The target was a CobB/CobQ-like glutamine amidotransferase domain-containing protein from Bacillota.

Target sequence: MRIEILFPEYCNLFGDLGNIMYLKACMPDAEFIETSINSEPVFATEEVNLIYMGPMSERAQEKVIAKLMPYKERIEELIQAKQVFLFTGNAMEVLFREIIDGERTIPGLNIFDFSAVRDYAHRYNGNFYGEFNERKLVGCKTQFTMAYGANEHSFFAKGIRGIGINKNTFYEGVRRKNFYGTYLVGPLLVMNPYFTQYLMYHMGIEEPKLAYAEAIKTAYRQRLTELENKKTAMEKE

Starting nanobody, numbered sequentially rather than by an antibody scheme: QLQLVESGGGLVQAGGSMRLSCAASRNIRNHVMGWHRQAPGKQRELVAKILGDSTKYADSVKGRFTISRDNTKNTVYLQMNSLKVEDTAVYYCAAYEFVEEKRYWGQGTQVTVSS

All structures and binding effects described here were computed, not measured.

## Mutant 1: N30S

For N30S in CDR1, the predicted result was a gain in binding over the starting design. Both residues packed against target R135 and Y194, but the hydrogen bond to Y194 now involved backbone. Elsewhere, binder N27, D53 and S54 gained hydrogen bonds to target E134, K82 and H202, respectively, while binder K49 and Y96 lost some contacts. The smaller side chain may have let the loops settle differently. This mutant became the reference.

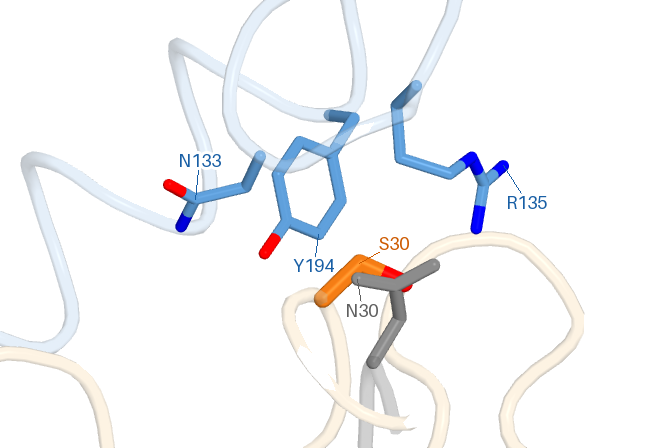
N30S beside target N133, R135 and Y194, with the old side chain gray, the new one orange and target residues blue. Here and below, any dashes link polar atoms that lie close in one sampled model; the discussion ignores those that don't recur across predictions.

## Mutant 2: I28V, V99L, E101F

Following I28V in CDR1 and V99L and E101F in CDR3, predicted binding was enhanced. E101 had lacked a steady partner, whereas F101 lay against target P208 and K209. L99 traded packing on target Y194 for P193 and kept K217, and binder E100 gained a salt bridge to target R221. Position 28 made no lasting contact either way. Added nonpolar packing in CDR3 was a plausible cause, though no mutation was isolated. All three were carried forward.

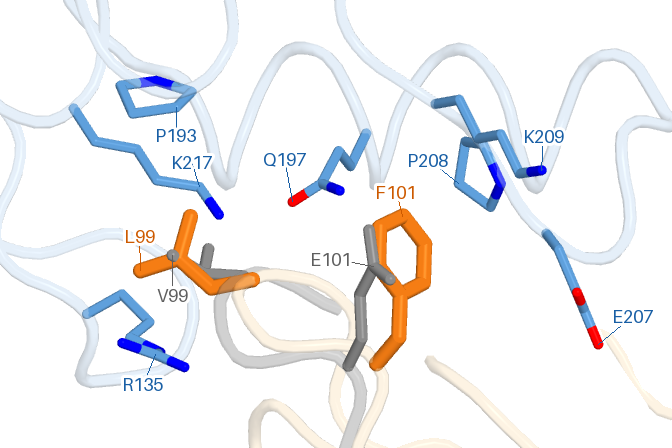
V99L and E101F among target residues including P193, P208, K209 and K217.

## Mutant 3: T55I, Y96I

T55I in CDR2 and Y96I in CDR3 were evaluated together and hurt predicted binding. Position 55 had no stable target contact before or after. Y96 had only grazed target E206 and E207, and isoleucine lost even that, while binder S54 and F101 gained some packing. These contacts did not explain the loss, and the pair was dropped.

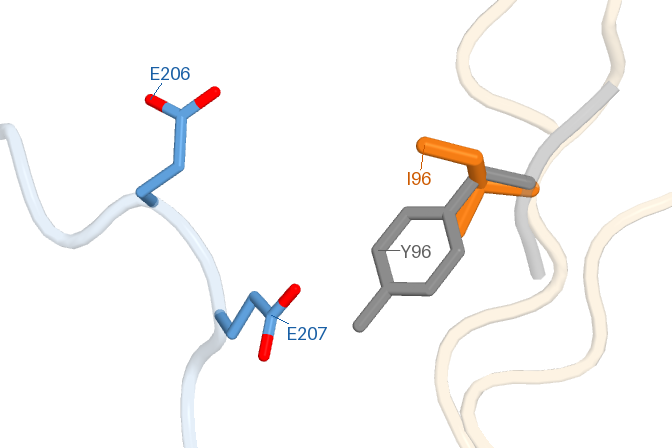
Y96I near target E206 and E207.

## Mutant 4: E100K

E100K in CDR3 was predicted to make the nanobody a far looser binder than the reference. The glutamate had formed salt bridges with target K217 and R221, and lysine found no partner. Reversing the charge beside these basic residues probably turned attraction into repulsion. A regained salt bridge from binder R103 to target E207 did not compensate, so E100 stayed.

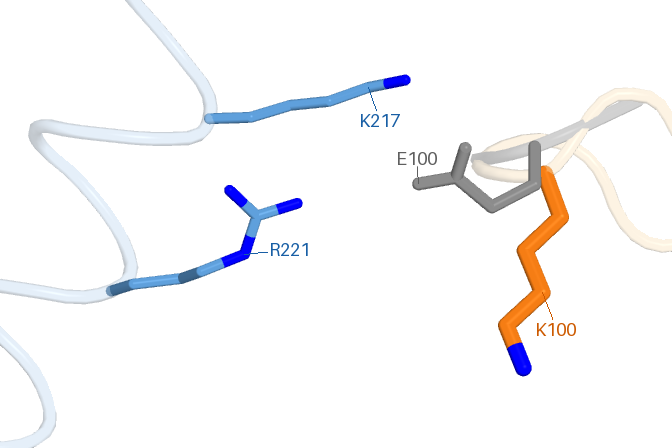
E100K with target K217 and R221.

## Mutant 5: S30L, L51F, E97D

Taken as a set, S30L, L51F and E97D, one in each CDR, were expected to bind much less tightly than the reference. S30 had hydrogen-bonded to target R135 and Y194, L51 had nestled against target Y198, Y201 and H202, and E97 had paired with target R135. The mutant could not be placed reliably, so its contacts were unknown. Extra bulk at 30 or 51, or shorter reach at 97, could have been responsible. None was kept.

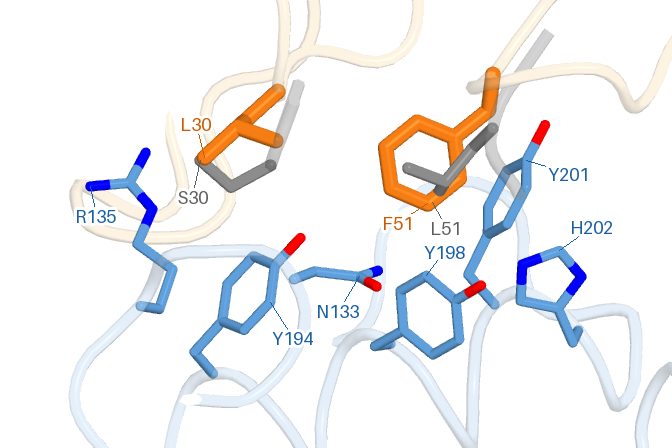
L51F and S30L with target residues including R135, Y194, Y198, Y201 and H202.

## Mutant 6: G52D, T55I

For G52D with T55I, both in CDR2, the computed result was a gain over the reference. Glycine had scarcely reached target R175 and Y198. Aspartate formed a salt bridge with R175, hydrogen-bonded to target N133 and Y198, and packed against Y198, although binder D53 lost its backbone hydrogen bond to target K82.

A carboxylate suits a site that offers both a positive charge and hydrogen-bond donors. Since I55 still had no steady contact, D52 seemed the likelier contributor, but it was not tested alone. Both mutations entered the reference.

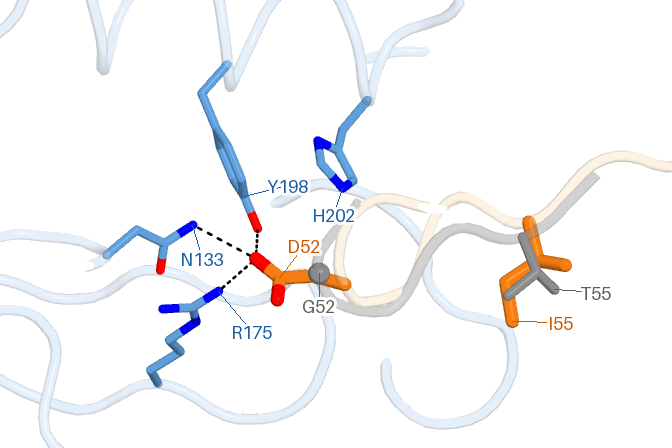
G52D and T55I with target N133, R175, Y198 and H202.

## Mutant 7: H31A

Following H31A in CDR1, modelled binding was essentially unaltered. Neither side chain engaged the target consistently. Binder Y96 picked up contacts with target E207 and P208, while binder N27 and R29 lost hydrogen bonds to target E134 and N133. Those shifts may have offset each other. The reference retained H31.

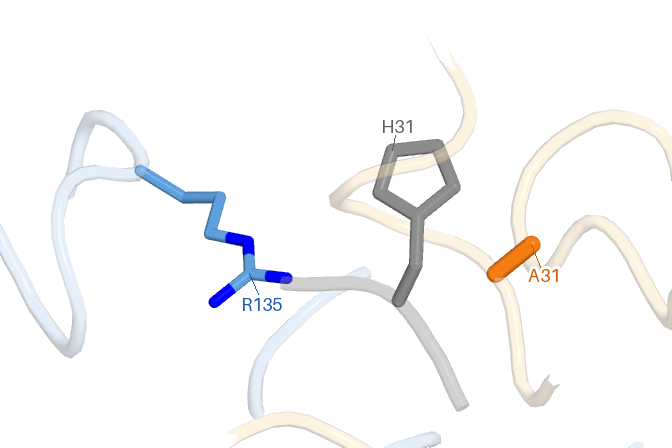
H31A near target R135.

## Mutant 8: H31A, L51F, Y96L

The combination of H31A, L51F and Y96L, spanning all three CDRs, badly hurt predicted binding. F51 still lay against target Y198, Y201 and H202, but the backbone hydrogen bond to H202 disappeared. L96 only brushed target E206, A31 had no partner, and binder R29 gave up target N133 for a salt bridge with E134.

H31A had been neutral alone, which pointed toward the other two mutations. The larger ring at 51 may have displaced the backbone, though losing Y96 could also have mattered. The reference was unchanged.

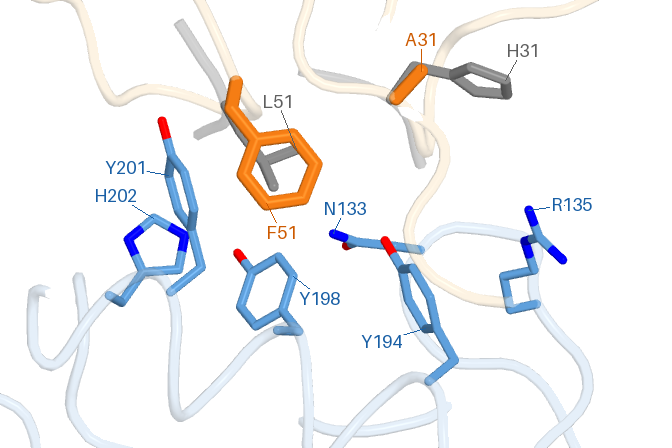
L51F and H31A with target residues including R135, Y198, Y201 and H202.

## Mutant 9: Y96K, L99N

Y96K and L99N in CDR3 left the nanobody, by prediction, neither tighter nor looser than the reference. K96 formed no salt bridge despite the nearby target E206 and E207. N99 only skimmed the surface where leucine had packed on target R135, P193 and Y194 and made a backbone hydrogen bond to K217. New packing by binder E97 on target R135 and Y194 may have made up the difference. Neither mutation was adopted.

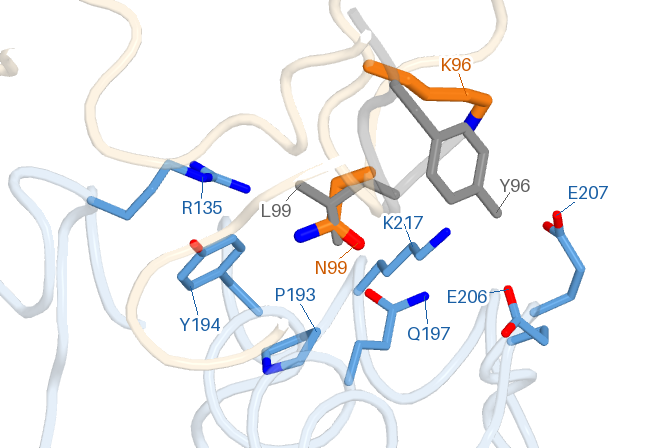
L99N and Y96K with target residues including R135, Y194, E206, E207 and K217.

## Mutant 10: K102E

Taken alone, K102E in CDR3 was expected to bind about as tightly as the reference. Neither lysine nor glutamate held on to the target, which probably explained why charge reversal was tolerated here, just two residues from E100. Binder E97 gained packing on target Y194, and binder F101 lost it on target K209. K102 stayed.

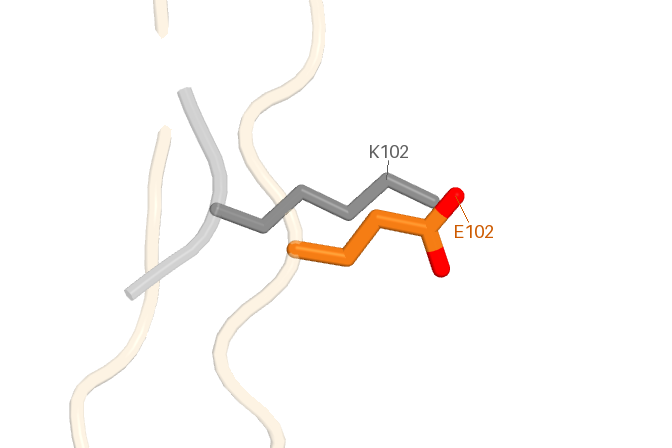
K102E, with no target residue close enough to be drawn.

## Mutant 11: S54T

For S54T in CDR2, the predicted result was parity with the reference. Serine had rested against target Y201 and H202. Threonine kept the Y201 contact and hydrogen-bonded to H202, but binder L51 lost both its packing and its backbone hydrogen bond to that histidine. This looked like an even trade, and S54 was retained.

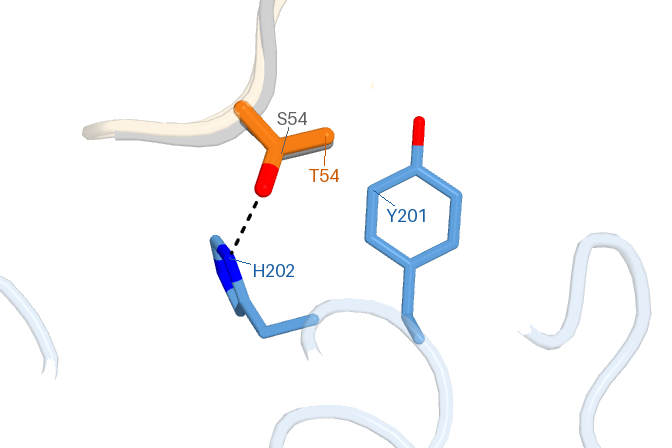
S54T beside target Y201 and H202.

## Mutant 12: D53Q

Following D53Q in CDR2, computed binding was enhanced. Aspartate had touched target K82 and K177 without forming a salt bridge to either. Glutamine kept both contacts, reached target N178 and restored the backbone hydrogen bond to K82. Even beside lysines, the reach of a longer neutral side chain apparently counted for more than a negative charge. This mutant became the reference.

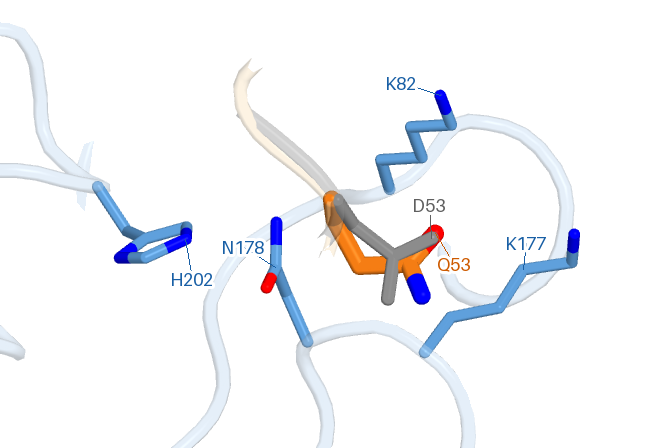
D53Q with target K82, K177, N178 and H202.

## Mutant 13: S54D

S54D in CDR2 was evaluated next and hurt predicted binding. Aspartate stayed against target H202 but lost Y201, and binder L99 lost its packing on target R135. Serine and threonine had both touched Y201, so this aromatic patch may prefer a small neutral residue to a carboxylate, which is costly to strip of water. The mutation was dropped.

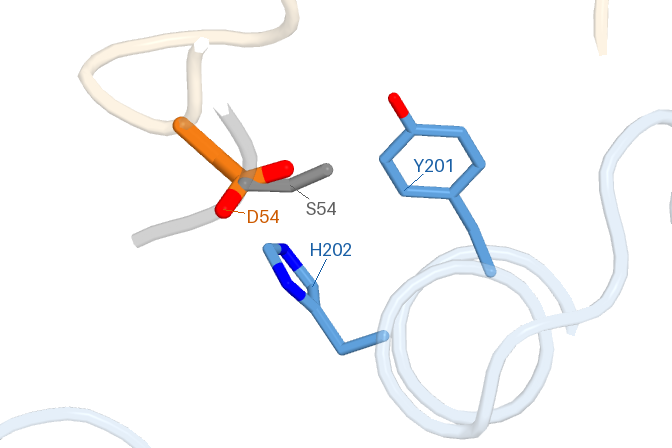
S54D beside target Y201 and H202.

## Mutant 14: V32I, S54I, L99R

V32I, S54I and L99R, one in each CDR, were predicted to give a much looser binder than the reference. No dependable model of the complex emerged, leaving only the old contacts to reason from. V32 and S54 had both touched target Y201, and enlarging both might have crowded it. L99 had packed on target R135, P193, Y194 and K217, where an arginine could have met like charges. These possibilities could not be separated, and the reference stood.

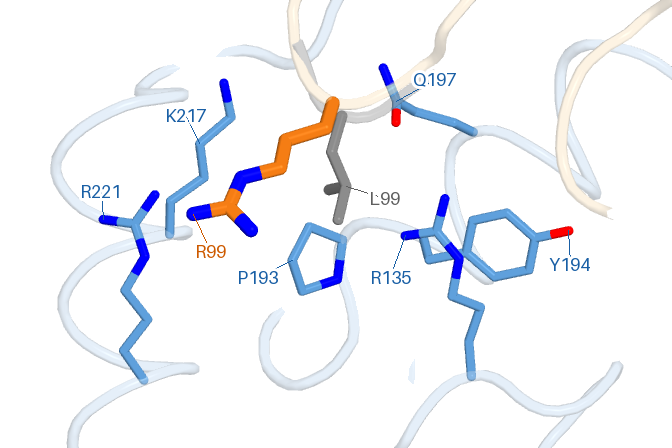
L99R with target R135, P193, Y194, Q197, K217 and R221.

## Mutant 15: L51F, L99V, F101E

Taken together, L51F in CDR2 and the CDR3 reversions L99V and F101E were expected to bind far less tightly than the reference. F51 again kept its aromatic neighbors but lost the backbone hydrogen bond to target H202. V99 gave up target R135, P193 and Q197. E101 gained a salt bridge to target K209 but no longer covered P208. Thinner CDR3 packing and a poorer fit at 51 may both have contributed. None was carried forward.

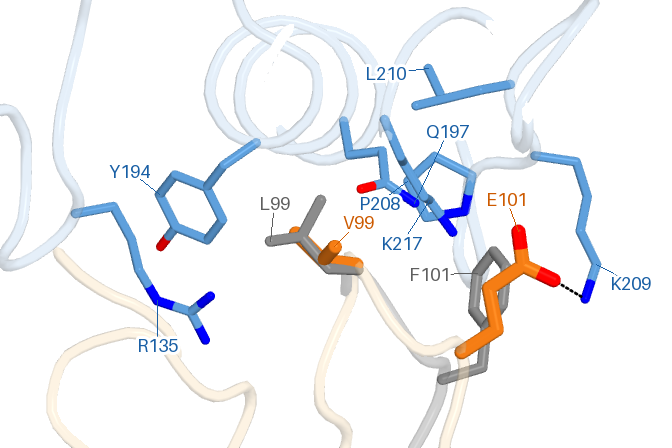
L99V and F101E with target residues including R135, Y194, P208, K209 and K217.

## Mutant 16: R103Q

For R103Q in CDR3, the computed result was parity with the reference. Arginine had made only glancing contact with target E207, and glutamine made none that lasted. The salt bridge seen in the starting design was already absent, so there was probably little to lose. R103 stayed.

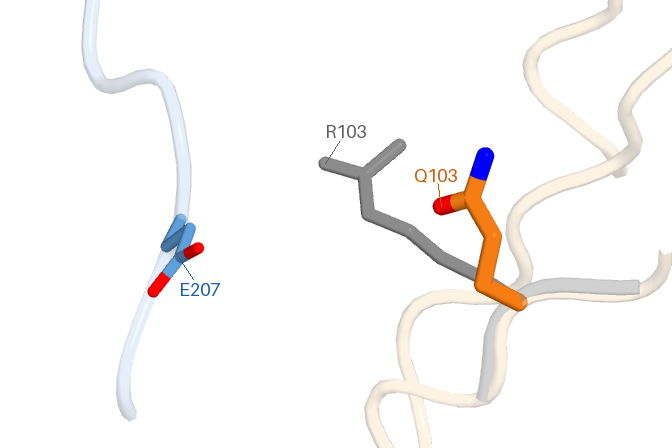
R103Q near target E207.

## The final design and what the predictions favored

Mutant 12 was the best overall, carrying I28V, N30S, G52D, D53Q, T55I, V99L and E101F. It was predicted to bind far better than the starting nanobody, with a confidently modelled interface.

Final sequence: QLQLVESGGGLVQAGGSMRLSCAASRNVRSHVMGWHRQAPGKQRELVAKILDQSIKYADSVKGRFTISRDNTKNTVYLQMNSLKVEDTAVYYCAAYEFLEFKRYWGQGTQVTVSS

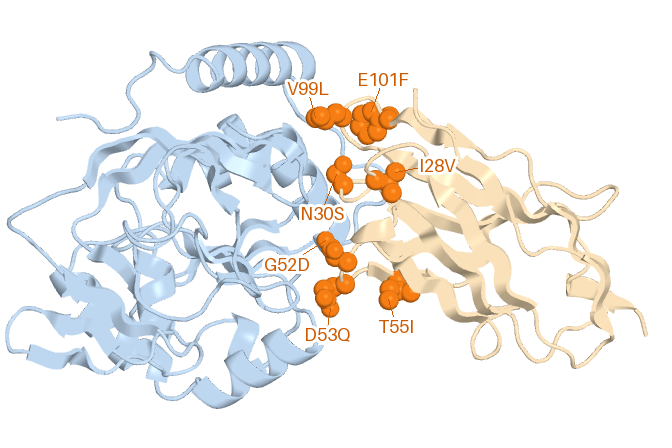
The whole final complex, with the target pale blue, the binder pale orange and side chains that differ from the start as orange spheres.

The predictions favored nonpolar packing on the target helix bearing Y194, Y198, Y201 and H202. Binder V32, L51 and F98 supplied it, although F98 was never varied. Small neutral residues suited its edges: serine at binder position 30, and serine or threonine at 54. Binder L99 and F101 extended the packing to target P193 and P208, though asparagine at 99 was tolerated alongside Y96K.

Charge was favored where it had a definite partner, with binder D52 facing target R175 and binder E100 facing target K217 and R221. Binder K49, also never varied, paired with target E206. At binder position 53, glutamine did better than aspartate, while single mutations at 31, 102 and 103 made little difference.

The clearest things to avoid in the binder were a positive charge at 100 and aspartate at 54. The predictions also disfavored every combination containing L51F, an aliphatic residue at 96, or bulkier residues at 30 or 32, as well as the one with S54I and L99R, but none of those mutations was tested alone.